Editing a minibinder against a Roseovarius UPF0102 protein

The target was the UPF0102 protein ROA7745_01258 from Roseovarius, or possibly one domain of it. Its binding site comprised an exposed strand near the C terminus, the tail that follows, and neighboring helices. All structures and outcomes here are computed predictions, with no experiment behind them.

Target sequence: MTGQTDINARSAAARARRDAGQRADLSGRSAEARVAAEYERMGYDLIETRWRGTGGEVDFIFAQGDLLVFTEVKKARSIDAAIRSLRTGQMQRIHRAASEYLAHAPNGQLSEVRFDLAAMDGSGHIQLIENAFGHF

Starting binder, 63 residues: RKVVEEASYNGYEVKAELERTDPDGFKTYSFVVTNEKGKEREFRIRSLESASSVFRIALRILQ

Computed backbone of the complex, before any changes:
């Protein structure tokens, strides 16, 4: 039993890992699900999905150590179109959501914060743009 | 870290450096952009694409 179960578990895990790579992205998973998987592969913890405050919302909140990352996902036919679809008003709403989240989080004032854009094209190619909301 | 590309764009000075290559083939490029007043803005792009392709994406972000 144990030996048979371990072999089956190992085979299933190996298959799942292969399917979760480039091939798993062809299974029809949403753009959001694929982006979250990329962050988790990079060592980030998924804290919130589609978090909504009173004045804004954001697709994901990730954590890595003392860093909180607020990520918006945009999918379009091209990367250029995906980037253009992020409007100034939406960026303001994401900042408001982050401020509200930090005000209620146990150590929010001590957290380092980053705002990211995850852009996906029609072929499923992902560009992760860290600190995408910066100003001069 | 080594500067992989540098250019002027609409009065901005744009400098890209290859920061990291991951085992899965993704590369992380850091960009430092300086405006005409000397203020700096930075961001990073993680991508499977070439440096030149990523540089074009960076220019789109600046538009």
């Amino acid at each position: 039993m144990t030996g048979q179960t371990d072999i089956n578990a190992r085979s299933a895990a190996a298959r799942a890992r292969r399917d979760a790579g480039q091939r798993a992205d062809l299974s029809g998973r949403s753009a959001e699900a694929r982006v979250a998987a990329e962050y988790e592969r990079m060592g980030y913890d998924l804290i919130e999905t589609r978090w909504r405050g009173t004045g804004g919302e954001v697709d994901f909140i990730f954590a890595q150590g003392d860093l909180l990352v607020f990520t918006e996902v945009k999918k379009a036919r091209s990367i250029d179109a995906a980037i253009r679809s992020l409007r100034t008003g939406q960026m303001q709403r994401i900042h408001r959501a982050a401020s509200e989240y930090l005000a209620h989080a146990p150590n929010g004032q001590l957290s380092e914060v980053r705002f990211d854009l995850a852009a996906m094209d029609g072929s499923g190619h992902i560009q992760l743009i860290e600190n995408a909301f910066g100003h001069f | 870290r080594k500067v992989v590309e540098e250019a002027s764009y609409n009065g901005y000075e744009v400098k890209a450096e290859l920061e990291r290559t991951d085992p899965d083939g993704f590369k992380t490029y850091s960009f430092v952009v300086t405006n005409e007043k000397g203020k700096e803005r930075e961001f990073r792009i993680r991508s499977l694409e070439s440096a030149s392709s990523v540089f074009r994406i960076a220019l789109r972000i600046l538009q």

The binder's fourth strand paired with the target strand at L128 and E130 and ran alongside the tail, which ends in F136. The binder's helix lay against target I79, D80, I83 and R84. This design was the initial lead, and each candidate was made from, and compared with, the current lead. Edits always name binder residues.

The first candidate combined R44I and R46Q. Both arginines made backbone hydrogen bonds to the target strand, R44 with E130 and R46 with L128, and R46 also formed a salt bridge with target E38. It ranked far lower. No reliable binding pose emerged, so neither edit could be singled out.

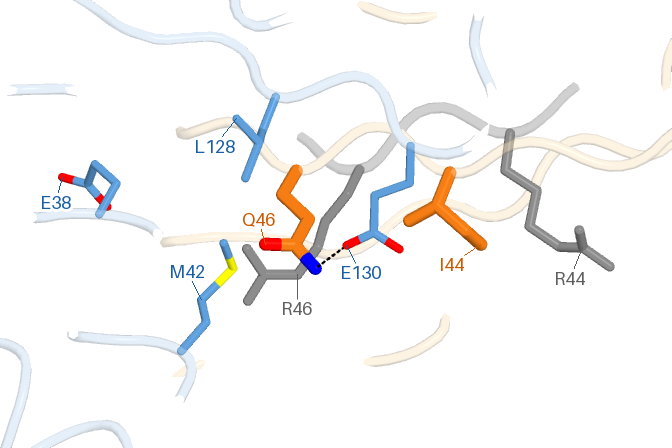
R46Q and R44I near target E38, M42, L128 and E130, with old side chains in gray, new ones in orange and target residues in blue. Each close-up shows one of several predicted models, with close polar atoms joined by dashes; the text counts only contacts that most of the models share.

R44N came with R60H. R44 rested on target E130, while R60, on the helix, formed a salt bridge with target D80 and lay against I83 and R84. This was a much poorer predicted binder. N44 kept the strand pairing and added a hydrogen bond to E130, but H60 reached only D80. Trading positive charges for neutral groups beside two acids may have been costly.

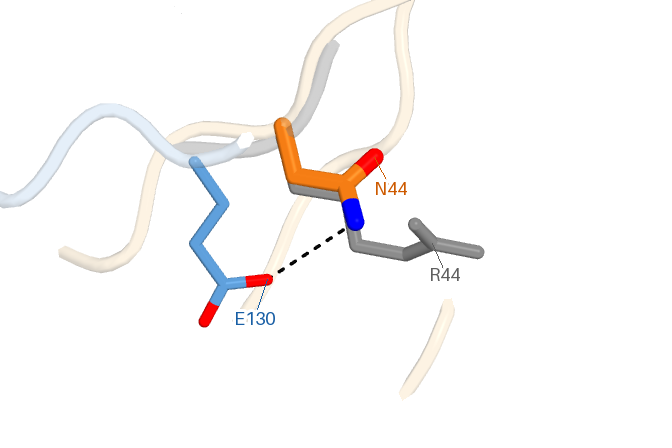
R44N beside target E130.

R41N and R46E replaced the arginine that hydrogen-bonded to the target backbone at A132 and G134, and the one paired with target E38. The ranking fell sharply. The complex could not be modelled with confidence, though a glutamate near E38 might be expected to repel it.

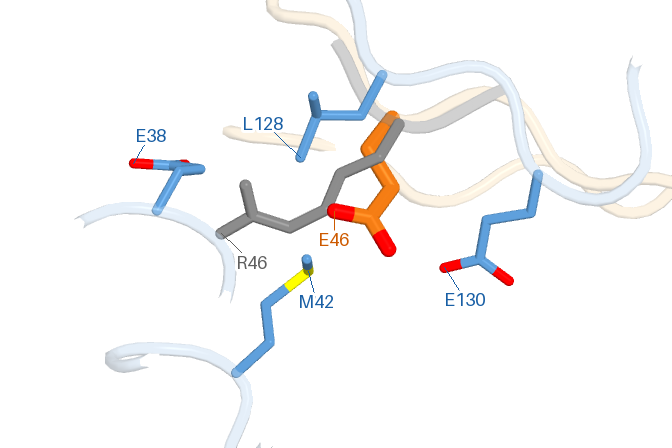
R46E with target E38, M42, L128 and E130.

N35D and S47Q altered a residue lying against target F136 and a serine hydrogen-bonded to target Q127. The candidate ranked far below the lead. Its placement was uncertain, leaving no contacts to explain why.

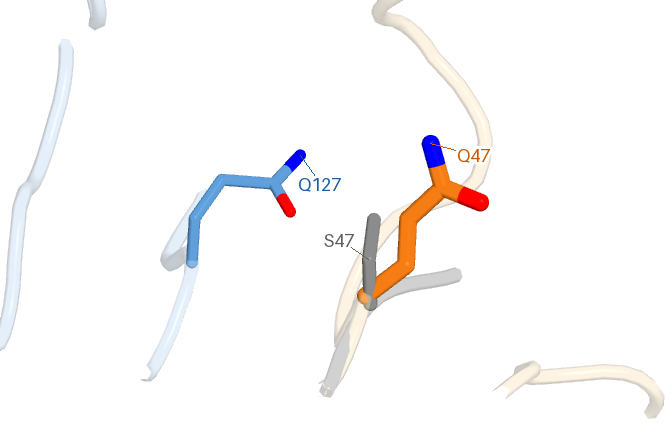
S47Q beside target Q127.

Next came F43H and E49N. F43 packed against target N131, whereas E49 only grazed target H125 and Q127. Predicted binding was much poorer, again without a trustworthy pose to interpret.

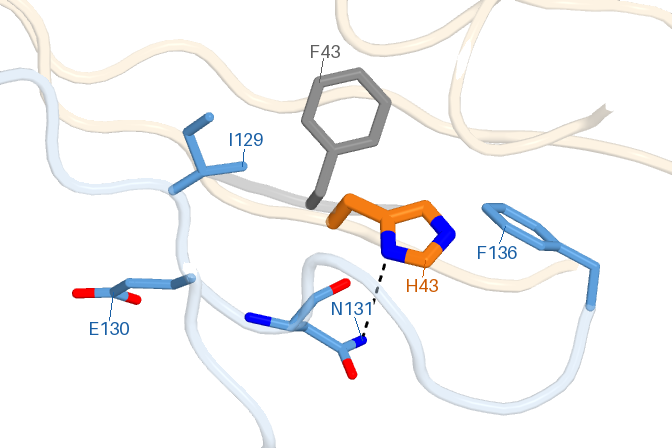
F43H among target I129, E130, N131 and F136.

F26W was paired with I57T. F26 scarcely reached target E38 and I126, and I57, on the helix, contacted target I79 and Q127. This candidate ranked higher, and both edits entered the current lead. W26 settled against target E38, I126 and L128, while T57 contacted I83 and I129 and hydrogen-bonded to Q127. Binder S47 shifted its hydrogen bond to the target's I126 backbone. The larger ring probably filled spare room and the hydroxyl suited the nearby amide, but their contributions could not be separated.

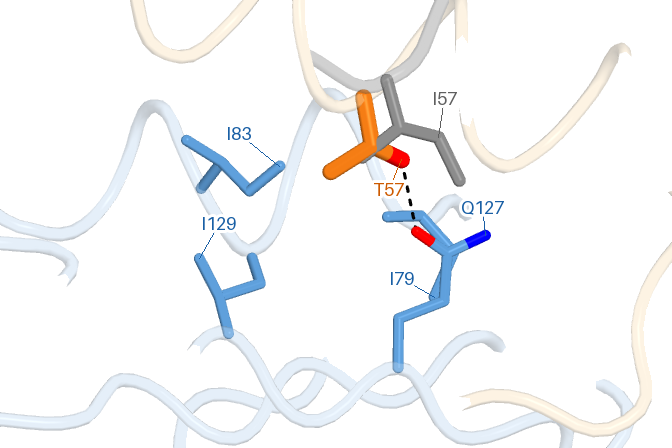
I57T with target I79, I83, Q127 and I129.

R41N was then combined with F43Y, changing the arginine that held the target's tail and the ring against target N131. The result was a far poorer predicted binder. N41 had no lasting contact, Y43 only brushed the target, and binder Y12, V33 and N35 lost target F136. Asparagine was probably too short to hold the tail.

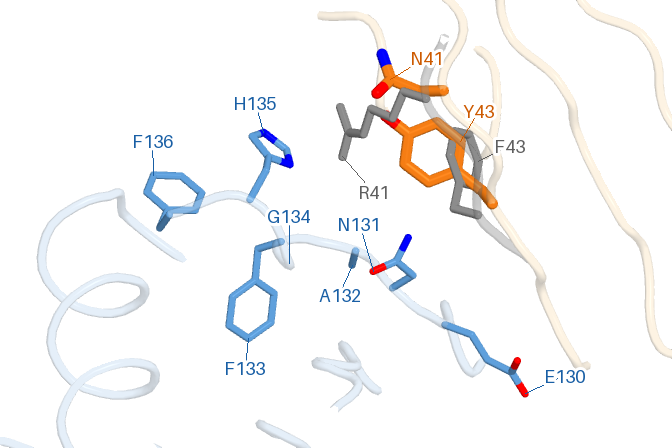
R41N and F43Y along target residues E130 to F136.

E40P and F43H replaced a strand residue that skimmed target F136 and the phenylalanine on target N131. This pair ranked much lower. H43 hydrogen-bonded to the N131 backbone, but P40 made no stable contact and the packing around F136 was lost. Proline lacks a backbone NH and may have distorted the strand.

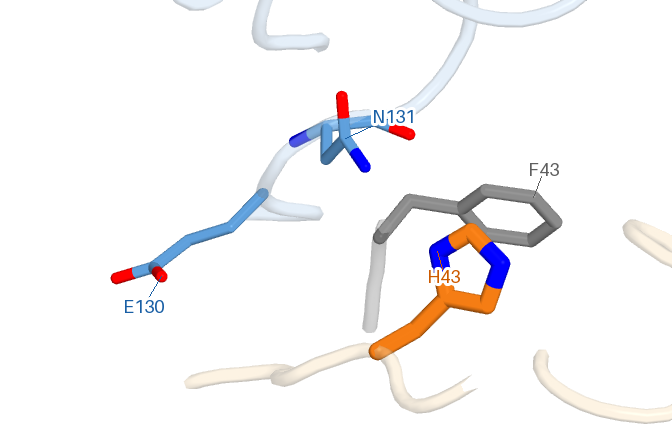
F43H beside target E130 and N131.

R44H and S53N changed the arginine on target E130 and a helix serine hydrogen-bonded to target Q127. The candidate ranked lower. H44 preserved the strand pairing, but N53 hardly reached Q127. The missing hydrogen bond, the reduced charge beside E130, or both could have been responsible.

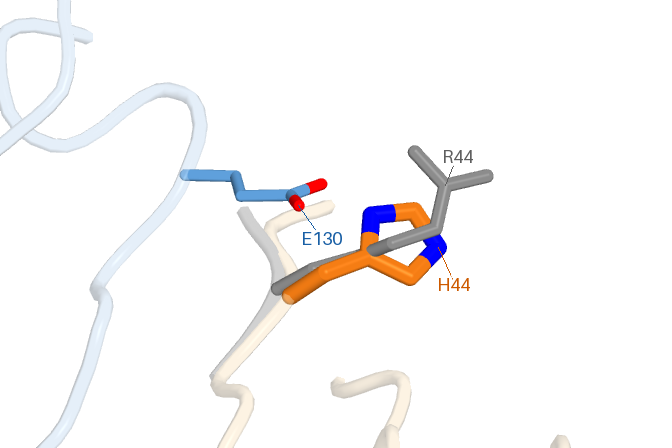
R44H beside target E130.

R41E came with E49S. R41 bound the backbone of the target's tail, and E49 now touched target H125 and hydrogen-bonded to Q127, close to the acidic D121. Predicted binding dropped steeply. E41 bonded to target H135 instead, the F136 packing disappeared, and S49 barely met Q127. Glutamate cannot donate hydrogen bonds to backbone carbonyls as arginine does, which may have let the tail shift.

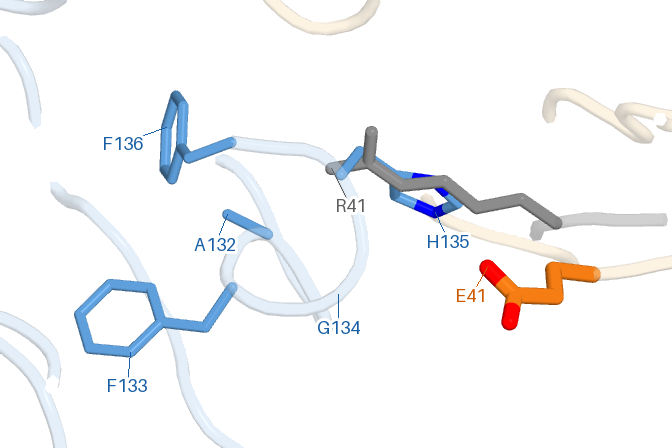
R41E with target residues A132 to F136.

E40D and R46S shortened a residue at the fringe of target F136 and the arginine touching target E38 and M42. The ranking was essentially unchanged, and the lead stayed. S46 kept only the backbone bond to target L128, and D40 had no steady partner. Packing around F136 was lost, while binder D22 gained a salt bridge with target R41. Unless that compensated, the R46 side chain seemed dispensable.

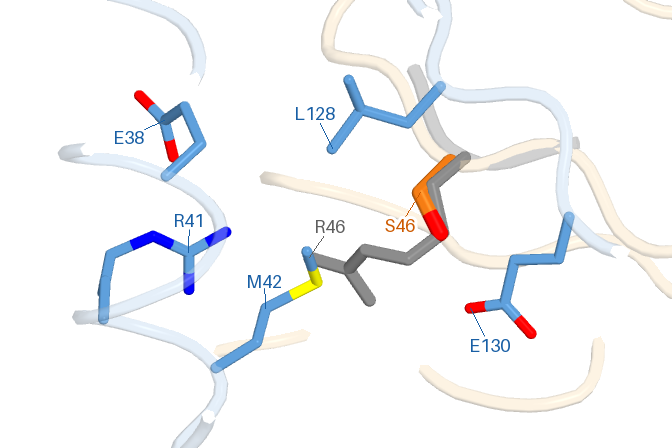
R46S with target E38, R41, M42, L128 and E130.

D24N and E42A changed a loop aspartate salt-bridged to target R41 and a residue whose backbone bonded to target N131. This was a comparable predicted binder, and it was not kept. N24 still touched target R41 and A42 retained the backbone bond, suggesting that neither acid mattered much.

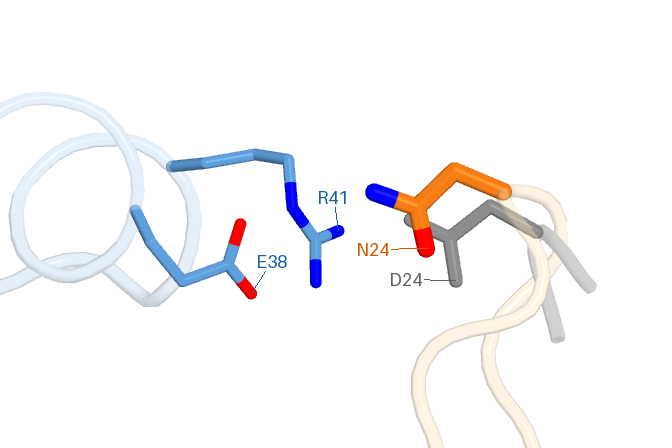
D24N near target E38 and R41.

N35H and R60I edited a contact with target F136 and the salt bridge to target D80. The candidate ranked below the lead. I60 still lay against D80, I83 and R84 but could not pair charges, and H35 lost F136, as did binder Y12 and V33. Either loss could have contributed.

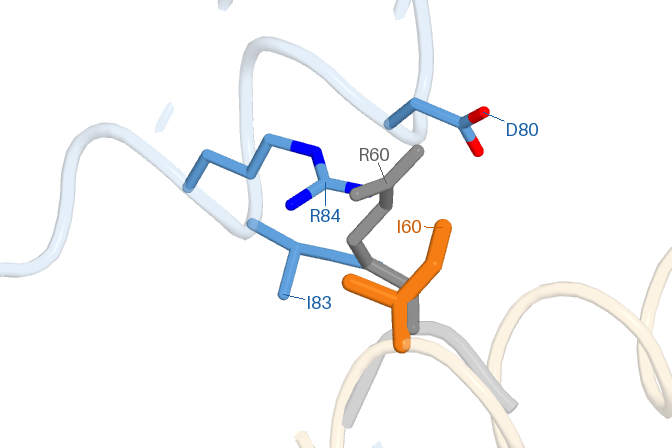
R60I with target D80, I83 and R84.

F43L joined L62I, changing the ring on target N131 and a helix residue with no regular target contact. Predicted binding was poorer. I62 stayed off the interface, L43 only grazed target E130 and N131, and binder R41 lost its bond to target G134. A flat phenyl ring may support this stretch better than leucine.

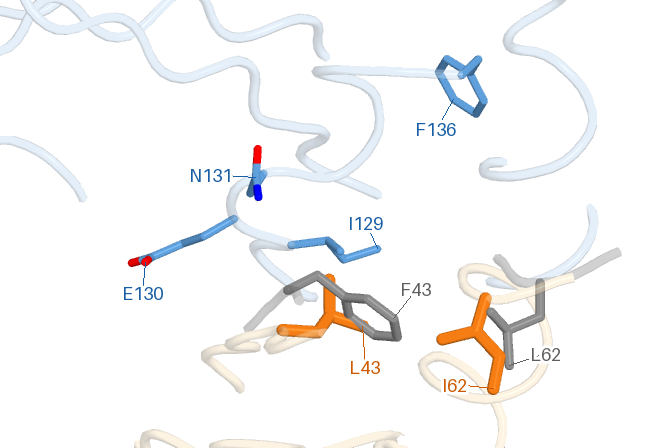
F43L and L62I, shown with target I129, E130, N131 and F136.

T34Y and R41E replaced a threonine that just reached target F136 and the arginine along the tail. This candidate ranked far lower. Y34 found no steady partner, E41 merely brushed target H135, and the F136 packing vanished, again suggesting that the tail relied on arginine.

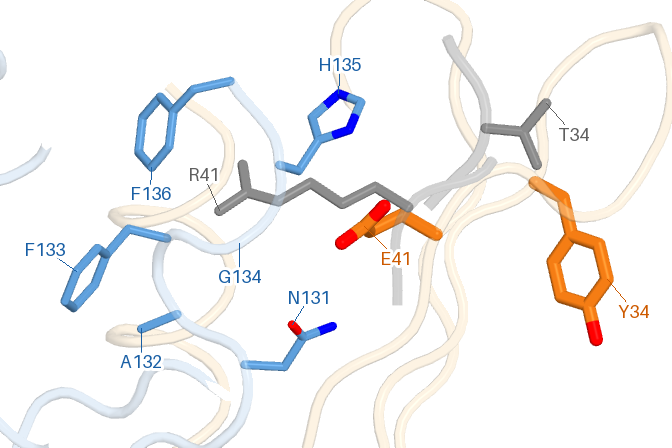
R41E and T34Y with target residues N131 to F136.

D24R and E49D edited the aspartate paired with target R41 and the glutamate that touched target H125 and Q127 near D121. The result was a better predicted binder and became the current lead. R24 formed a salt bridge with target E38, despite lying against the like-charged target R41. D49 kept the H125 and Q127 contacts without the close approach to D121. The new charge pair, the eased repulsion, or both probably helped.

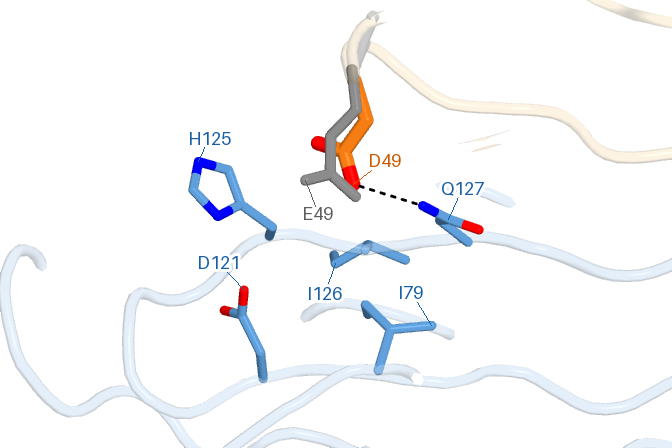
E49D with target I79, D121, H125, I126 and Q127.

R46K and L48A changed an arginine that now contacted target M42 and L128, but no longer E38, and a leucine that skimmed target I126. The candidate ranked about level, so the lead stood. K46 kept those contacts and added a salt bridge with target E130, while A48 made none. An extra charge pair thus brought no evident net gain.

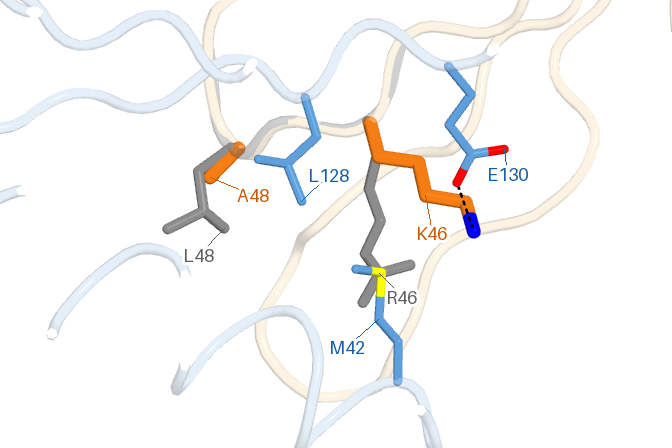
R46K and L48A with target M42, L128 and E130.

R24Q and R41M replaced the arginine paired with target E38 and the one bound to the tail backbone. The ranking went down. Q24 hydrogen-bonded to target R41 but lost the salt bridge. M41 rested on target G134 and H135 without hydrogen bonds, and several F136 contacts disappeared. Length alone apparently could not replace arginine, although the edit at 24 may share the blame.

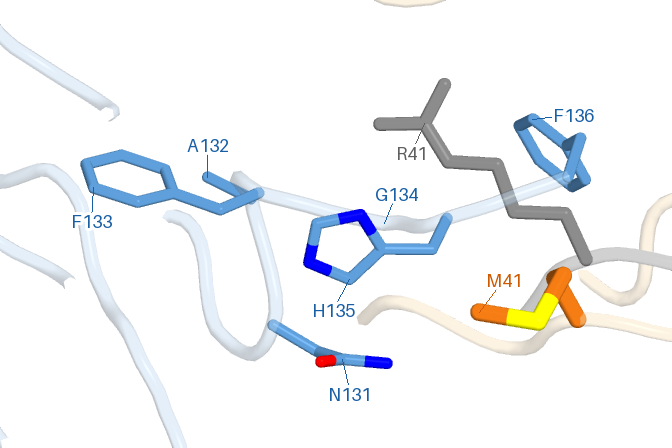
R41M with target residues N131 to F136.

The best design overall carried D24R, F26W, E49D and I57T. It ranked far higher than the start, with a confidently modelled interface.

Final sequence: RKVVEEASYNGYEVKAELERTDPRGWKTYSFVVTNEKGKEREFRIRSLDSASSVFRTALRILQ

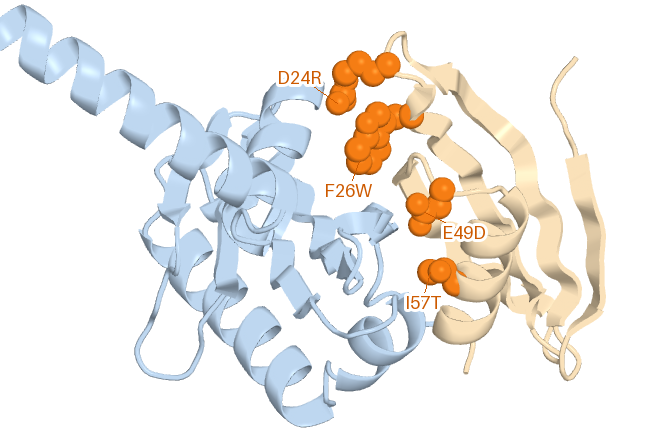
The final complex, with the target in pale blue, the binder in pale orange and side chains that differ from the start as orange spheres.

For this target, the predictions favor a binder strand that pairs through its backbone with target L128, E130 and N131. Along it they favor arginine at 41 to hold the tail, phenylalanine at 43 against target N131, and arginine at 44 beside target E130. Positions 42 and 46 appeared to count mainly for their backbones, accepting alanine at 42 and serine or lysine at 46. Binder Y12, V33, N35 and K39 cradled target F136, packing that was often lost in poorer candidates.

Elsewhere, the models favor tryptophan at 26 against target I126 and L128, arginines at 24 and 60 facing target E38 and D80, and small polar side chains at 47, 49, 53 and 57 around target Q127. They argue against replacing binder R41, F43, R44 or R60, and against proline in the pairing strand. Because every candidate carried two edits, each single-residue preference remains an inference.